# Substitutions in a nanobody designed against an Achromobacter DUF333 protein

The target is a DUF333 domain-containing protein from Achromobacter, possibly a single domain of it. The site lies mostly on its strands, with some loop residues contributing. The binder is a 123-residue nanobody (VHH).

Target sequence: MANPAYKRVMEVVAAAADGSTYRIDRYCSQSQGDQKTSSYCCLPDGQLVTWQGDGHYKLPDGTVVTMVASRLCQ

Starting nanobody: EVQLVESGGGLVKPGGSLRLSCAASGFTISTRSMAWFRQAPGKEREFVSAIYRSGNTNYADSVKGRFTISRDNAKNSLYLQMNSLRAEDTAVYYCAASGPDGGGLVEPILGVWGQGTLVTVSS

Here is the predicted structure of the unmutated complex.
Amino acid sequence: MANPAYKRVMEVVAAAADGSTYRIDRYCSQSQGDQKTSSYCCLPDGQLVTWQGDGHYKLPDGTVVTMVASRLCQ
Amino acid sequence: EVQLVESGGGLVKPGGSLRLSCAASGFTISTRSMAWFRQAPGKEREFVSAIYRSGNTNYADSVKGRFTISRDNAKNSLYLQMNSLRAEDTAVYYCAASGPDGGGLVEPILGVWGQGTLVTVSS
């Protein structure tokens, strides 16, 4: 059985404490019926970004950034 | 059945105030992250504000200082107090809750959505 494809569902702009901003993309699997949707976040170059809760994300270098805007992709 | 129902939208002049309500049924809102999103005609649905399970809040930069998110656990309801309204705030406002597994680890927008309430800010 092939793995479900992932689709970009959300675009996030997040800011570090020094004011720098980062684009983060969220992808979700196209889950069937009863299965839970899985998701991950990444930078535009594909490096993984970890959701930390409460609108915080951890970049690959360990920098913690906070969401300041987001929108759902169609 | 899990359901969110928004209310309180309407027509208001620029500089005015409006309070949106979101009644939840089928789950206890304190167990989920809750959020408001909005969608203007021809635009994608965008984040407005969130209140997380921790009680911490977050706001889009465009609404900071003007909007306040809150919840009332006794009424199982989420609120958005909107002050100093501007024409660009005109949109359908949606209440959202995180899914059960996403309450602490996944962003709240992957769960349950209401049908929306229209806010029109017009001079």

Every structure and outcome here is computed, not measured. Numbering is sequential along each chain and follows no antibody scheme.

At the start, the binder's framework residues Arg45, Phe47 and Asp61 make backbone hydrogen bonds with target Leu72, Ser70 and Val68, respectively. Among its variable loops, CDR2 meets the target around Asp54 and Gly55, while CDR3 reaches Arg26, Cys28 and Trp51. Each trial alters the best design so far, called the incumbent, and is compared with it.

## 1. Valine in place of Ile109

Given valine in place of Ile109 in CDR3, the model expects diminished binding. The isoleucine has no steady target contact here, and the variant cannot be placed confidently, so contacts do not explain the cost of shortening this side chain. The starting design stays.

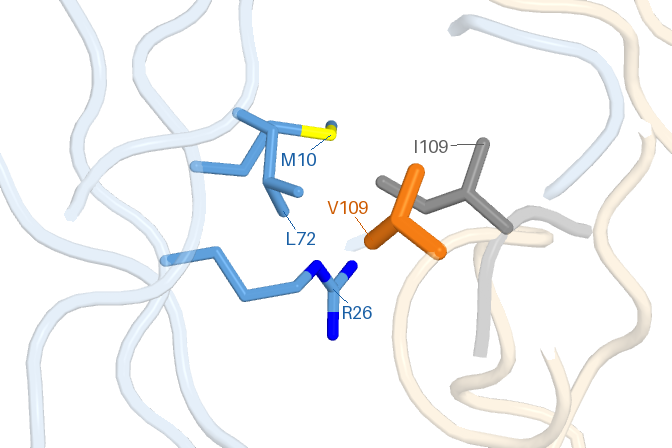
Valine (orange) replaces binder Ile109 (gray), with target Met10, Arg26 and Leu72 in blue. Each close-up shows one of several predicted models, with close polar atoms joined by dashes; the text follows the consensus of the predictions, so the two can differ.

## 2. Glutamine in place of Asn58

With glutamine in place of Asn58 in CDR2, predicted binding moves downward. Asn58 hydrogen-bonds to the backbone of target Met67. The variant's pose is uncertain, but glutamine's extra methylene may carry the same amide past its partner. Asn58 is kept.

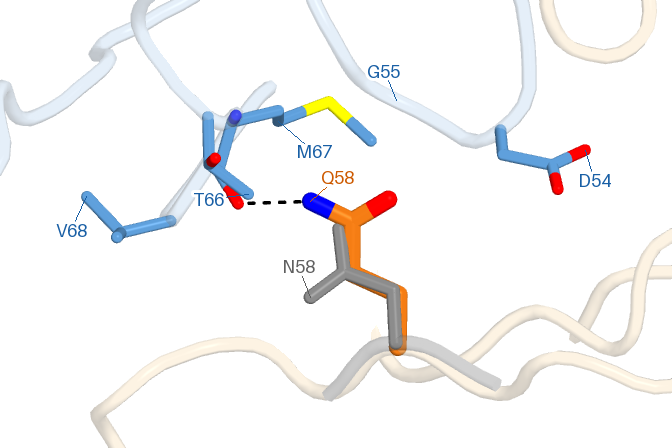
Glutamine replaces binder Asn58, shown with target Gly55, Thr66 and Met67.

## 3. Isoleucine in place of Leu110

Following the substitution of isoleucine for Leu110 in CDR3, the complex is predicted to be more stable. Leucine rests against target Cys28, whereas isoleucine only grazes target Met10. Elsewhere, binder Ile109 gains packing against target Ser39, and binder Asp101 loses its contact with target Lys36.

Since the new side chain touches so little, the benefit may be indirect: branching nearer the backbone could help seat its neighbour. This design becomes the incumbent.

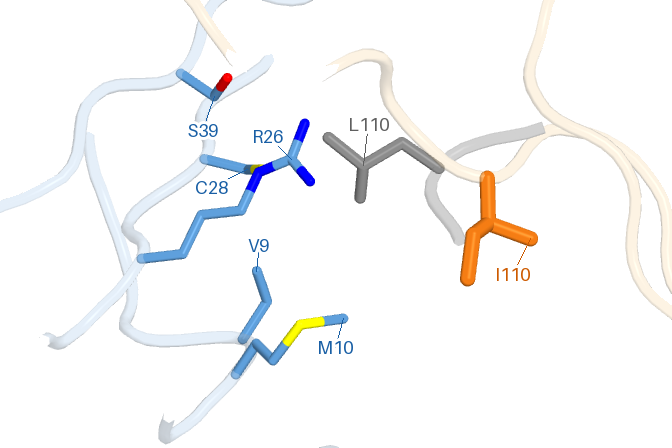
Isoleucine replaces binder Leu110, shown with target Met10, Cys28 and Ser39.

## 4. Lysine in place of Asn56

For lysine in place of Asn56 in CDR2, predicted binding deteriorates sharply relative to the incumbent. Asn56 lies against target Asp54 and hydrogen-bonds to it. Lysine might seem a natural partner for an aspartate, yet no reliable pose emerges. A short amide probably fits here better than a long, flexible cation, and Asn56 stays.

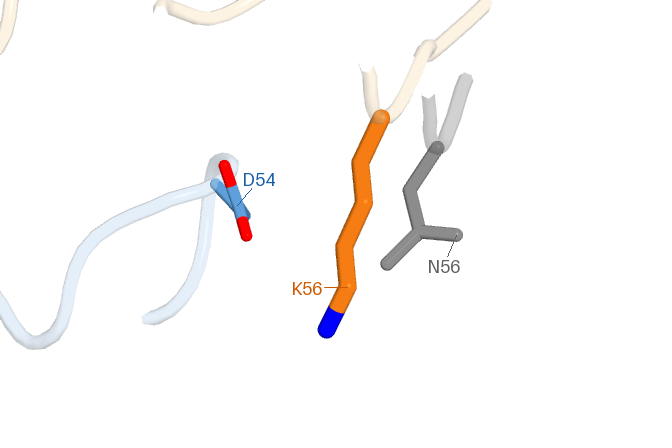
Lysine replaces binder Asn56, shown with target Asp54.

## 5. Glycine in place of Tyr52

Carrying glycine in place of Tyr52 in CDR2, the binder is predicted to interact far more weakly than the incumbent. Tyr52 packs against target Trp51, Asp54 and Gly55 and hydrogen-bonds to the Gly55 backbone. Glycine offers neither ring nor hydroxyl, which plausibly explains why the variant finds no clear placement. The tyrosine is retained.

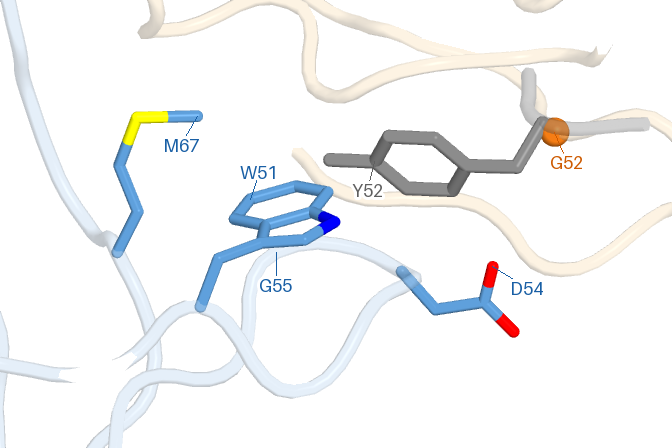
Glycine replaces binder Tyr52, overlaid on the earlier pose with target Trp51, Asp54 and Gly55.

## 6. Leucine in place of Ile109

Given leucine in place of Ile109, the model expects greatly diminished binding. In the incumbent, this CDR3 isoleucine sits against target Cys28, Thr37 and Ser39, while the variant's contacts are uncertain. Leucine has the same volume but branches differently, which suggests that shape matters beyond hydrophobicity. The incumbent stands.

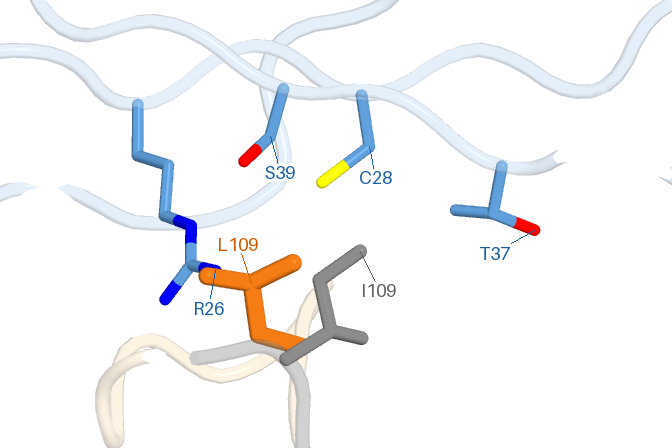
Leucine replaces binder Ile109, overlaid on the earlier pose with target Cys28, Thr37 and Ser39.

## 7. Proline in place of Asn58

Proline in place of Asn58 sends predicted binding steeply downward. Proline cannot donate a hydrogen bond to the backbone of target Met67, and its ring may distort this stretch of CDR2, although there is no dependable pose to confirm that. The substitution is dropped.

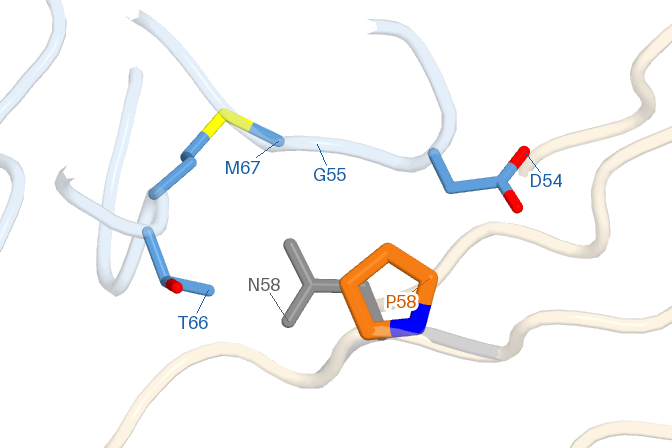
Proline replaces binder Asn58, overlaid on the earlier pose with target Thr66 and Met67.

## 8. Glycine in place of Ile109

With glycine in place of binder Ile109, the modelled complex is much less stable. The side chain that covers target Cys28, Thr37 and Ser39 is gone, and the binder has no well-defined position. Lost packing and a looser CDR3 are both plausible causes. Ile109 remains.

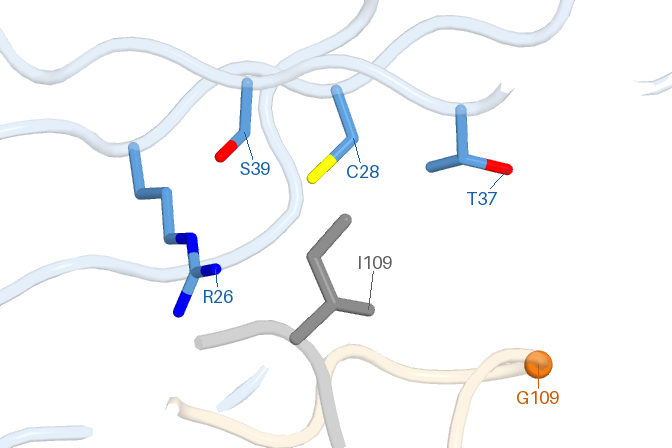
Glycine replaces binder Ile109, overlaid on the earlier pose with target Cys28, Thr37 and Ser39.

## 9. Isoleucine in place of Gly104, valine in place of Leu105

For isoleucine in place of Gly104 and valine in place of Leu105, both in CDR3, predicted binding deteriorates greatly. Gly104 brushes target Trp51, while Leu105 leans on target Thr50 and shares a backbone hydrogen bond with Trp51.

The variant cannot be positioned reliably. Adjacent β-branched residues may restrict the loop's shape, but neither can be blamed individually. Both are discarded.

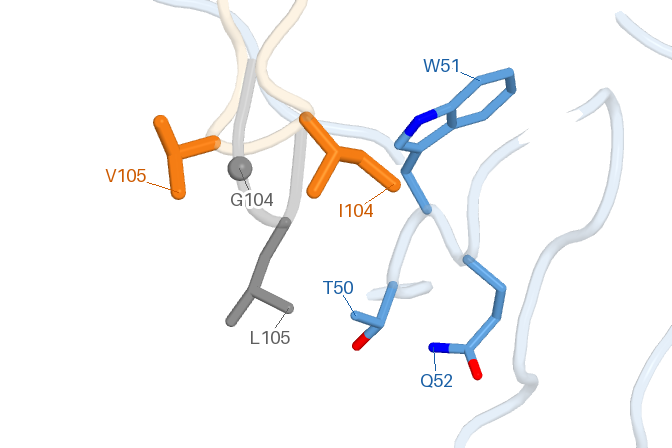
Isoleucine and valine replace binder Gly104 and Leu105, overlaid on the earlier pose with target Thr50, Trp51 and Gln52.

## 10. Histidine in place of both Tyr52 and Ile109

Carrying histidine in place of both Tyr52 and Ile109, the binder forms a far weaker predicted interaction than the incumbent. No convincing pose results. The smaller ring may fail to reproduce tyrosine's contacts around target Gly55, and a polar ring may poorly replace isoleucine against target Cys28. These effects cannot be separated, and neither substitution is kept.

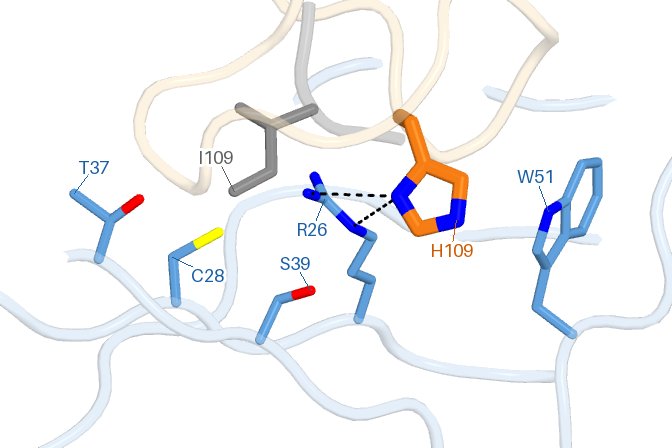
Histidine replaces binder Ile109, shown with target Cys28, Thr37 and Ser39.

## 11. Glycine in place of Leu105, aspartate in place of Val106

Given glycine in place of Leu105 and aspartate in place of Val106 in CDR3, the model expects improved binding. Gly105 has no steady contact, giving up leucine's packing against target Thr50 and its backbone bond with Trp51. Where valine meets target Ser39, Asp106 only skims Trp51.

The neighbours rearrange. Binder Glu107 gains a hydrogen bond to target Ser39, but loses one to Tyr57 and its packing against Arg26. Binder Pro108 trades a backbone hydrogen bond to target Arg26 for packing against it. A more flexible, more polar loop may settle better, though neither substitution can take the credit alone. The pair enters the incumbent.

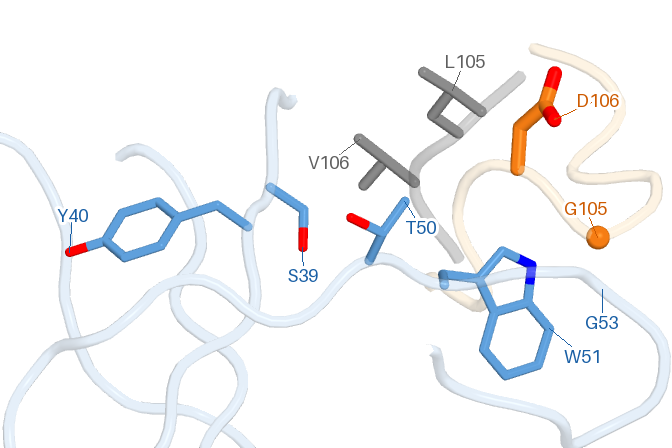
Glycine and aspartate replace binder Leu105 and Val106, shown with target Ser39, Thr50 and Trp51.

## 12. Arginine in place of Asp101

With arginine in place of Asp101 in CDR3, predicted binding falls steeply. Asp101 makes only glancing contact with target Thr37, and the variant's placement is unresolved, so contacts explain little. Repulsion from target Lys36 is one possibility. The aspartate stays.

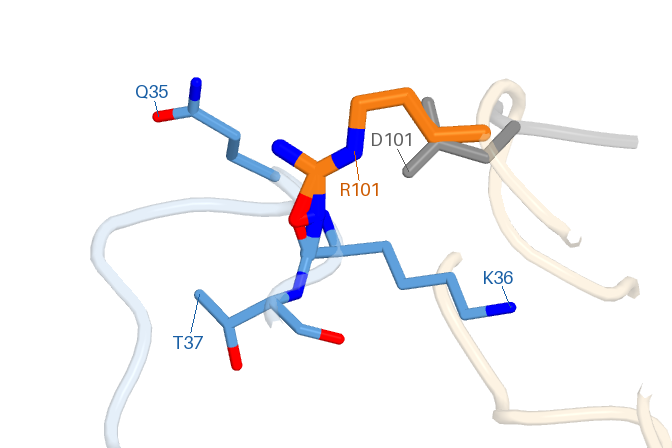
Arginine replaces binder Asp101, shown with target Gln35, Lys36 and Thr37.

## 13. Tyrosine in place of Asn58, valine in place of Gly105

Once the binder has tyrosine in place of Asn58 and valine in place of Gly105, the complex is predicted to be far less stable. Gly105 has no steady contact to lose, whereas Asn58 bonds to the backbone of target Met67. The variant lacks a trustworthy pose. Its decline fits the other Asn58 substitutions, but valine could also stiffen CDR3 unhelpfully. Neither is carried forward.

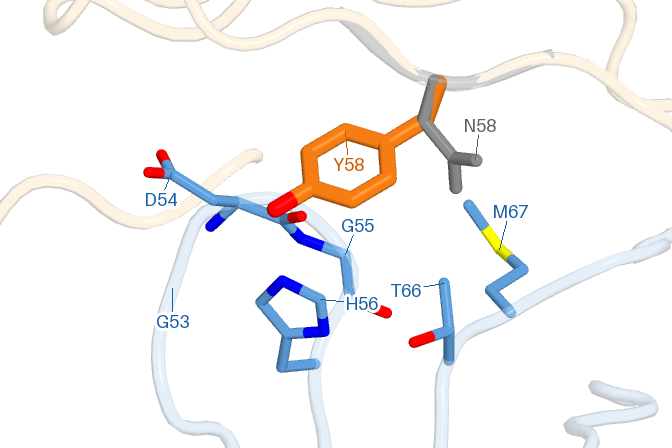
Tyrosine replaces binder Asn58, overlaid on the earlier pose with target Gly55, Thr66 and Met67.

## 14. Valine in place of Tyr59

For valine in place of Tyr59 in CDR2, predicted binding improves on the incumbent. Tyrosine only just reaches target Val68, and valine makes no consistent contact. Over in CDR3, binder Asp106 gains a backbone hydrogen bond to target Trp51. The local contacts do not explain the gain, which may reflect a small shift in how the binder sits. Val59 joins the incumbent.

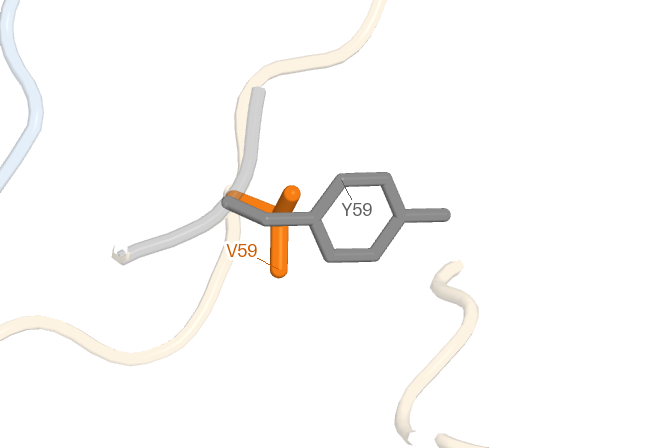
Valine replaces binder Tyr59, with no target residue close enough to be drawn.

## 15. Arginine in place of Ser54

Carrying arginine in place of Ser54 in CDR2, the binder is expected to hold the target far more weakly. The serine hydrogen-bonds to target Asp54, while the arginine variant has no settled pose. As with lysine at binder position 56, complementary charge apparently cannot make up for replacing a small, well-placed donor. Ser54 is kept.

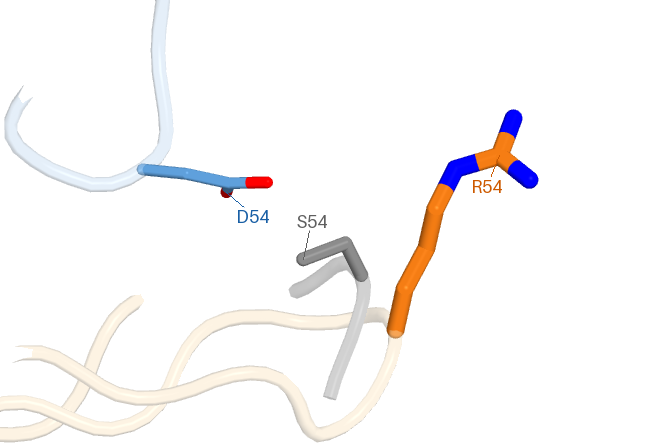
Arginine replaces binder Ser54, overlaid on the earlier pose with target Asp54.

## 16. Lysine in place of Glu107, leucine in place of Ile109

Given lysine in place of Glu107 and leucine in place of Ile109 in CDR3, the model expects greatly diminished binding. Glu107 forms a salt bridge with target Arg26 and lies against Trp51, so lysine could turn attraction into repulsion, though the variant's geometry is uncertain. However, leucine alone is already very costly in trial 6, where it replaces the same isoleucine against target Cys28, Thr37 and Ser39. The charge reversal's share is therefore unknown, and the incumbent stands.

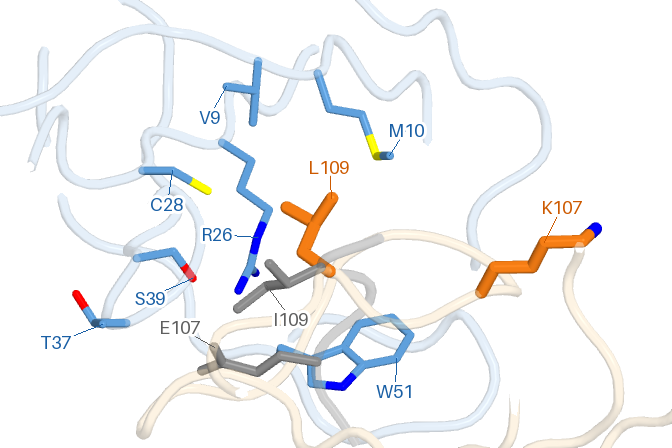
Lysine and leucine replace binder Glu107 and Ile109, shown with target Arg26, Cys28, Ser39 and Trp51.

## The final design

The best design is the one from trial 14, carrying Val59, Gly105, Asp106 and Ile110. Its predicted binding is far better than the starting design's, and its interface is modelled with moderate confidence.

Final sequence: EVQLVESGGGLVKPGGSLRLSCAASGFTISTRSMAWFRQAPGKEREFVSAIYRSGNTNVADSVKGRFTISRDNAKNSLYLQMNSLRAEDTAVYYCAASGPDGGGGDEPIIGVWGQGTLVTVSS

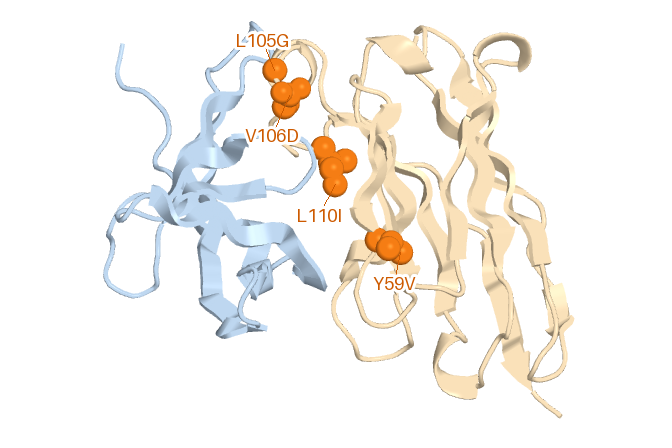
The whole final complex shows the target in pale blue, the binder in pale orange and the side chains that differ from the start as orange spheres.

## What this target wants from a binder

In CDR2, the predictions favor tyrosine at position 52 against target Trp51, Asp54 and Gly55, supported by short hydrogen-bonding side chains: Ser54 and Asn56 for target Asp54, and Asn58 for the backbone of target Met67.

In CDR3, they favor isoleucine at 109 against target Cys28, Thr37 and Ser39, and aspartate at 101, which ends up hydrogen-bonded to the Thr37 backbone. Binder Glu107 and Pro108 supply an acid and a compact ring against target Arg26 and Trp51, though neither is tested alone.

The framework, also untested, keeps its backbone bonds to target Val68, Ser70 and Leu72. Its aromatic Phe37 and Trp113 cover target Leu72, while Phe47 covers target Met67 and Ser70.

The predictions disfavor long cations at binder positions 54, 56 and 101, removing the ring at 52, and even conservative replacements of Asn58 or Ile109. The gains come from substitutions beside these contact residues, where the new side chains touch the target little and may instead help the loops sit well.